Biochemist: How does a nanobody grip a surface of methionines, small hydrophobic side chains and exposed backbone, with polar groups scattered around it? That is the problem on this TusA-related sulfurtransferase from Marinicella.

The target: MAMNKQTTHHIDATDLLCPVPLMMLKQAMQALSPAEQLTILVTDVHAELDFEIWCERFGHGLELTRVNDHSWLFTVTKGKAQ

The starting nanobody, numbered sequentially like the target: QVKLQESGGGLVQPGGSLRLSCASSVPDFRNYGFGWYRQAPGKQRELVAGILWDGDIFYADSVKGRFTISRDDAKNTVFLQMNSLTTEDTAVYYCNAVLVRGFSATQYWGQGTQVTVSS

Here is the predicted structure of the unmutated complex.
């Protein structure tokens, strides 16, 4: 069955350079409750490291869920508040 | 309507310094992230330094310890202090402003200022 749109959001950050994809992820995560997810698609090779560092620091889940030619799709899961 | 205007570029000898400025007319300046990017002939545009609305600062590895980005929210201006310049720093430097709302971003770019490091 299709997921509820209200609980899944997608960020298209293709063709954006460091640190813009992380800026978008940071802002979008403020709107999520714990356990909610979003996806973010990037083409910048630095994005994975930026996301790993930030997600580890703030307790969020990060999973690379699709690799295509020159693009990477991440699923990010909101961790516990504070 | 939004304008970013770079200044402070020019010709400088290796080992010298320059200070770039970016005057901005963006509304609500404090809510923007800003960056300096550069592009040398035949190369892709690359990040030099970024400063986000939350205070996070980013530098390219090639400029760490030599360049300093800063912002003056009262004057709507972003700066790049460039020390210990080498010929590899020769490029057009562009100011960039980013506003993120919801799940999208709006970017503005300046026209660029030339920095030439040559003896």
């Amino acid at each position: 069955m299709a997921m509820n749109k209200q609980t899944t959001h997608h960020i298209d950050a293709t063709d954006l350079l460091c640190p813009v994809p992380l800026m978008m992820l940071k802002q979008a995560m403020q709107a999520l409750s714990p356990a909610e997810q979003l996806t973010i698609l990037v083409t910048d090779v630095h994005a994975e490291l930026d996301f790993e560092i930030w997600c580890e620091r703030f307790g969020h889940g990060l999973e690379l869920t699709r690799v295509n030619d020159h693009s990477w799709l991440f699923t990010v899961t909101k961790g516990k508040a504070q | 309507q939004v304008k970013l205007q770079e200044s402070g570029g020019g010709l400088v000898q290796p080992g010298g310094s320059l200070r770039l400025s970016c005057a901005s007319s963006v509304p609500d300046f404090r809510n923007y992230g800003f960056g300096w990017y550069r592009q040398a002939p035949g190369k892709q545009r690359e990040l030099v330094a970024g400063i986000l609305w939350d205070g996070d600062i980013f530098y390219a590895d090639s400029v760490k310890g030599r360049f300093t980005i800063s912002r003056d929210d009262a004057k709507n201006t972003v700066f790049l202090q460039m020390n210990s310049l080498t010929t590899e720093d020769t490029a057009v430097y562009y100011c960039n402003a980013v506003l993120v709302r919801g799940f999208s971003a709006t970017q503005y770019w300046g026209q660029g200022t030339q920095v030439t490091v040559s003896s």

Structural biologist: Every structure and binding effect here is computed, not measured. Initially the nanobody's framework meets the target's L17–P19 loop, CDR2 lies near its M23 and K26, and CDR3 runs from its helix to the strand carrying H9 and I11.

Biochemist: What happens with F to M at position 103 and S to T at 104, in CDR3?

Structural biologist: Predicted binding is about the same, so neither is kept. Methionine covers the target's H9, I11 and A28 as phenylalanine does, while either residue at 104 only grazes its M24.

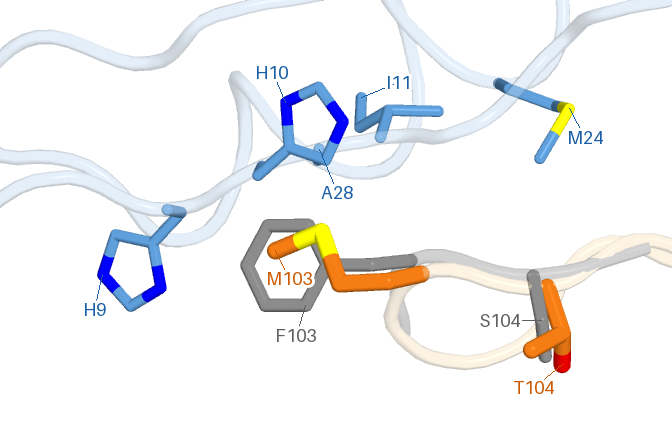
F to M at 103 and S to T at 104 near target H9, I11, M24 and A28, with old side chains gray, new ones orange and target residues blue. Only one of the repeated predictions is pictured each time, with dashes for its possible hydrogen bonds; a bond that most other predictions lack is treated as absent in the text.

Biochemist: And F to Q at 103 with Q to W at 107, also in CDR3?

Structural biologist: That mutant is predicted to bind much worse. Position 107 originally just brushes the target's L16 and V20. No reliable pose emerges, but a polar amide may be a poor cover for target I11 and A28.

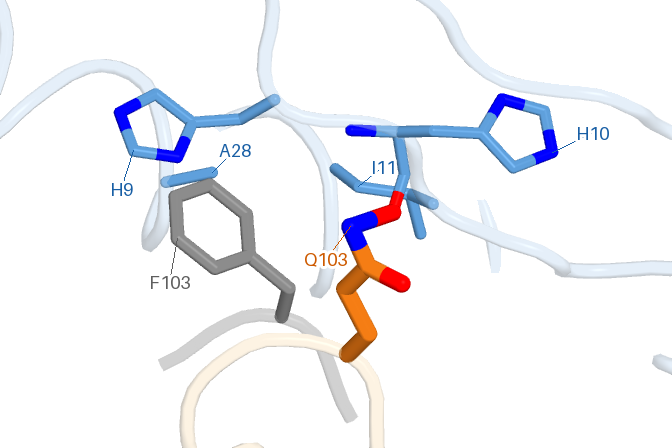
F to Q at 103, by target H9, I11 and A28.

Biochemist: What about L to F at 52, in CDR2, with F to H at 103?

Structural biologist: It is predicted to bind worse. The leucine rests on target M23, so both substitutions alter hydrophobic contacts, but the pose is too uncertain to blame either.

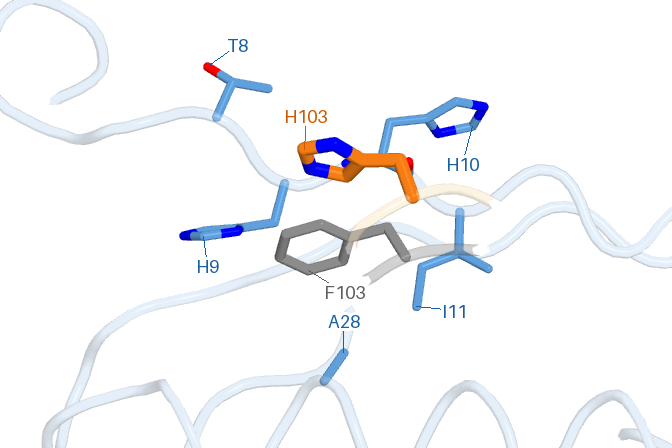
F to H at 103, by target H9, I11 and A28.

Biochemist: D to N at 54, in CDR2, and G to Y at 102, in CDR3?

Structural biologist: Worse, the prediction says, without a dependable pose. Asparagine lacks the charge for the salt bridge to target K26, and tyrosine might crowd the target's Q27 and A28, which glycine skims.

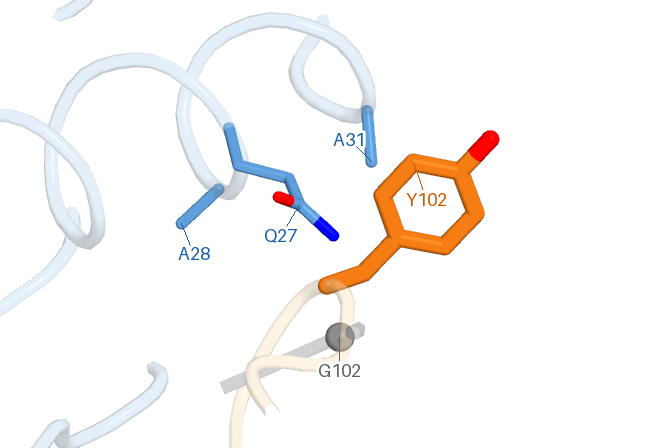
G to Y at 102, by target Q27, A28 and A31.

Biochemist: I to L at 57, in CDR2, with F to Y at 103?

Structural biologist: This one is predicted to bind better and becomes the best design so far. Tyrosine preserves the ring's packing and adds a hydrogen bond to target H9. That is the likelier cause, since neither residue at 57 makes steady contact.

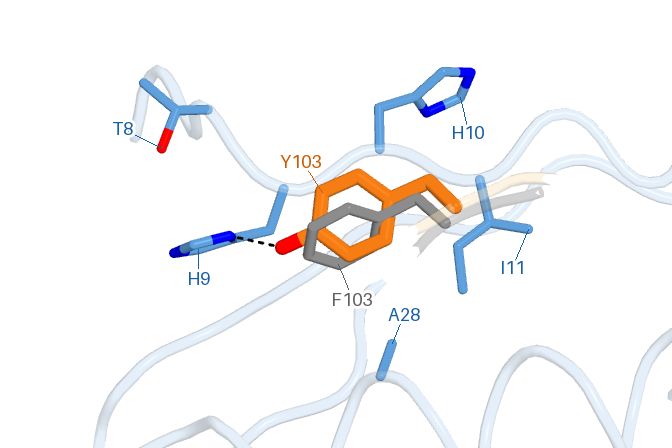
F to Y at 103, by target H9, I11 and A28.

Biochemist: From there, F to L at 58, in CDR2, and Y to W at 103?

Structural biologist: Predicted binding is worse. Tryptophan reaches further, to the target's L32 and L38, but forfeits the hydrogen bond to H9. Leucine keeps target P19 but loses L22, and the nanobody's D54 salt bridge goes too.

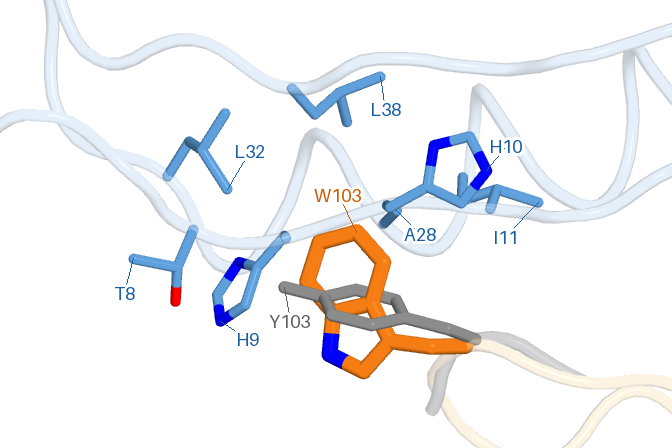
Y to W at 103, by target H9, I11, L32 and L38.

Biochemist: V to F at 98 and S to L at 104, both in CDR3?

Structural biologist: The pair is predicted to bind far worse, with no trustworthy pose. Valine sits against the target's V20 and M23, where a ring may not fit, though the larger residue at 104 could also matter.

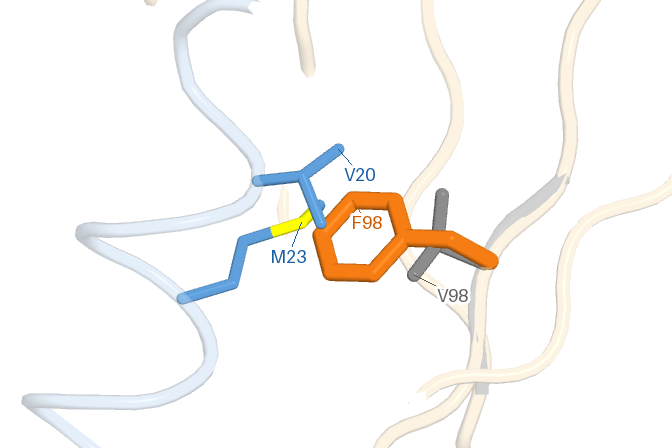
V to F at 98, laid onto the earlier design's pose, by target V20 and M23.

Biochemist: G to Y at 33, in CDR1, with W to M at 53, in CDR2?

Structural biologist: They are predicted to bind much better, and both carry forward. Glycine hardly reaches target M23, whereas tyrosine lies across P19, V20 and M23, plausibly filling a gap. Methionine keeps tryptophan's contact with M23. The nanobody's Q107 gains a hydrogen bond to the backbone of target D15, and its W109 meets target L17. Both salt bridges to target K26 disappear, so they seem dispensable.

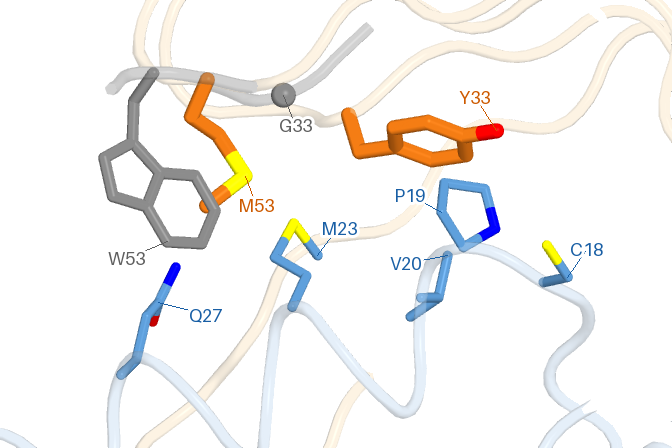
G to Y at 33 and W to M at 53, by target P19, V20, M23 and Q27.

Biochemist: S to A at 104 and A to G at 105, in CDR3?

Structural biologist: That is predicted to bind far worse. Alanine at 105 rests on target M24, which glycine merely grazes, and glycine may also loosen the loop. The pose shifts, costing the nanobody's Y33 its contact with target P19.

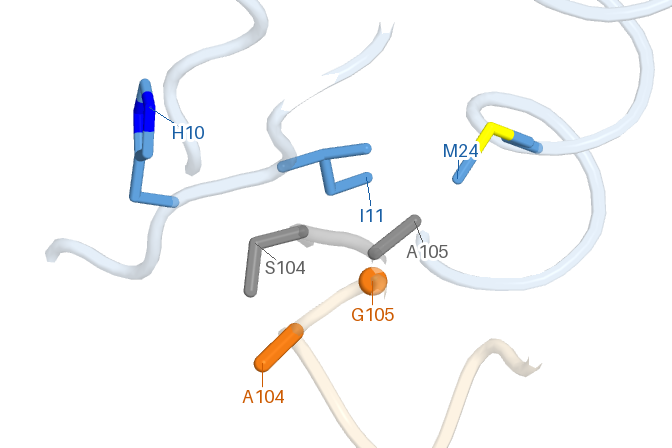
A to G at 105 and S to A at 104, with the old binder laid onto the new pose, by target H10, I11 and M24.

Biochemist: Y to M at 33 and Y to H at 103?

Structural biologist: Much worse binding is predicted. Methionine only brushes target V20. Histidine still hydrogen-bonds to target H9 but leaves I11 and A28, suggesting that this bond needs packing around it.

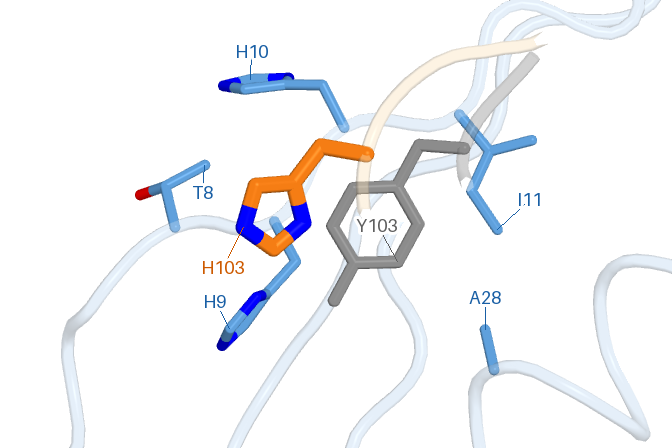
Y to H at 103, by target H9, I11 and A28.

Biochemist: L to K at 52 with V to Q at 98?

Structural biologist: This mutant is predicted to bind much worse and has no convincing pose. Polar groups replace hydrophobic contacts with the target's M23 and V20, and burying an amide against V20 could be costly.

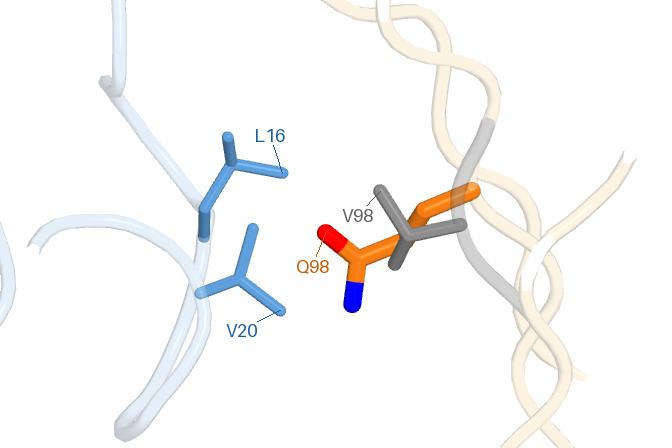
V to Q at 98, by target L16 and V20.

Biochemist: Y to G at 33, plus G to R at 55 in CDR2?

Structural biologist: The prediction is far worse than for the best design so far. Position 55 makes no steady contact either way, so I suspect the missing ring over the target's P19, V20 and M23. The nanobody's Q107 bond to target D15 also goes, and a restored salt bridge to K26 does not compensate.

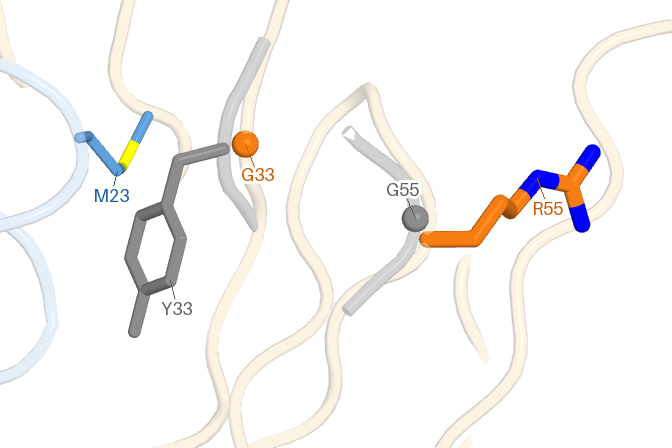
Y to G at 33 and G to R at 55, with the old binder laid onto the new pose, by target M23.

Biochemist: F to M at 58 and V to W at 98?

Structural biologist: It is predicted to bind far worse. Methionine gains target P19 and tryptophan retains V20, but the nanobody's Y33 loses both, perhaps pushed away by the bulky indole.

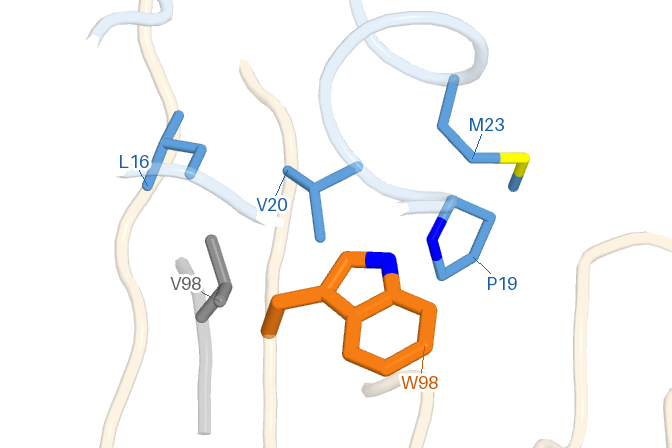
V to W at 98, by target L16, P19, V20 and M23.

Biochemist: F to L at 58 and V to L at 98?

Structural biologist: Here too, predicted binding is much worse. The leucines touch target P19 and V20 respectively, while the nanobody's Q107 loses its bond to D15. The contacts hardly explain so large a drop.

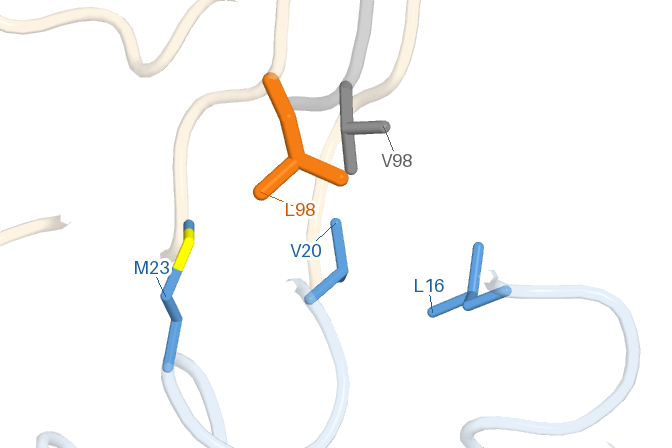
V to L at 98, by target L16, V20 and M23.

Biochemist: L to D at 52, with V to I at 100 in CDR3?

Structural biologist: The mutant is predicted to bind better, making it the best design so far. Valine touches target M24, while the longer isoleucine spans M23 and M24. Aspartate largely withdraws from M23, so isoleucine may take over that contact, though neither substitution is isolated.

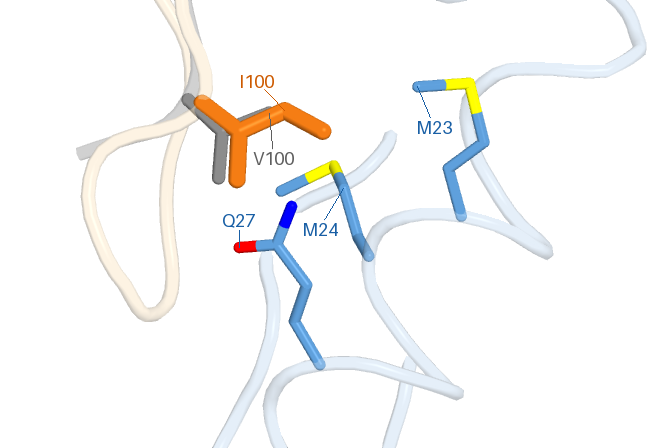
V to I at 100, by target M23, M24 and Q27.

Biochemist: Y to R at 103 and Q to Y at 107?

Structural biologist: These are predicted to bind far worse. By now Y103 also packs against target H10 and forms a backbone hydrogen bond with D12. Arginine keeps only H10. Tyrosine at 107 lies against the target's D15 and L16 without glutamine's hydrogen bond.

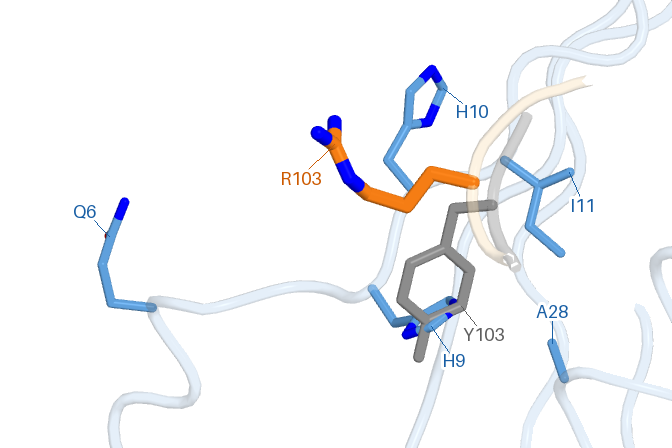
Y to R at 103, by target H9, H10, I11 and A28.

Biochemist: I to V at 100 and Y to I at 103?

Structural biologist: They are predicted to bind worse. Valine gives up target M23, and isoleucine at 103 keeps the target's H10 and I11 but loses H9, A28 and both hydrogen bonds. Hydrophobicity alone seems unable to match tyrosine.

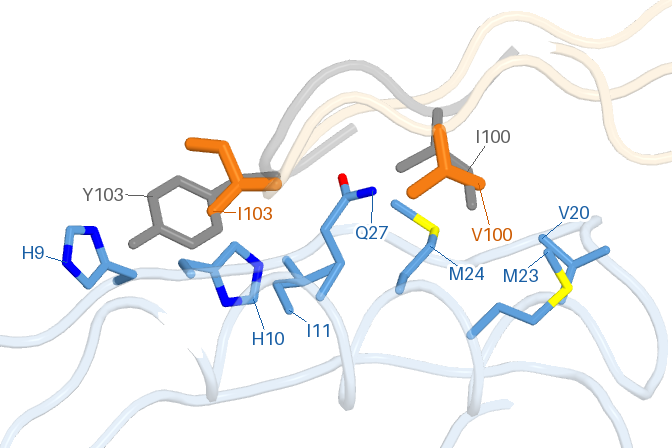
Y to I at 103 and I to V at 100, by target H9, I11, M23 and M24.

Biochemist: Which design comes out best overall?

Structural biologist: The one carrying Y33, D52, M53, L57, I100 and Y103. It is predicted to bind far better than the start, with a confidently modelled interface.

Its sequence: QVKLQESGGGLVQPGGSLRLSCASSVPDFRNYYFGWYRQAPGKQRELVAGIDMDGDLFYADSVKGRFTISRDDAKNTVFLQMNSLTTEDTAVYYCNAVLIRGYSATQYWGQGTQVTVSS

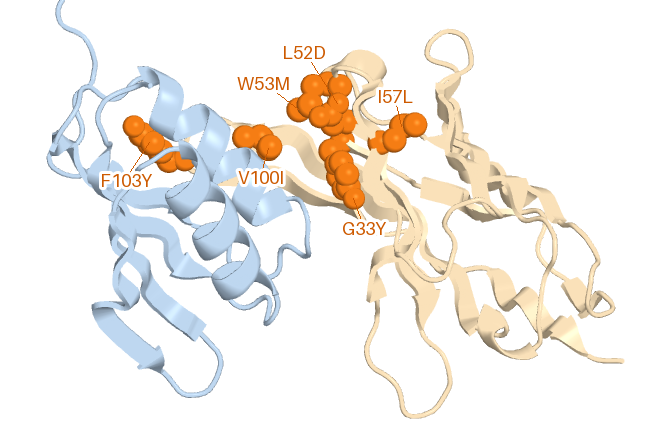
The final complex, with the target pale blue, the binder pale orange and side chains that differ from the start as orange spheres.

Biochemist: So what does this target want from a binder?

Structural biologist: The predictions favor two tyrosines: one at 33 covering the target's P19, V20 and M23, and one at 103 packing along its strand and hydrogen-bonding to H9. They also favor compact hydrophobic residues against the helix, with valine at 98, isoleucine at 100 and alanine at 105. The nanobody's Y37 and Q107 hydrogen-bond to the backbone of the target's loop, while its R45, L47, F58 and W109 pack against that loop.

Since substitutions come in pairs, individual effects remain inferences. Still, the predictions argue against larger or polar residues at 98, glycine at 105, losing either tyrosine, and preserving salt bridges to target K26 at the expense of hydrophobic packing.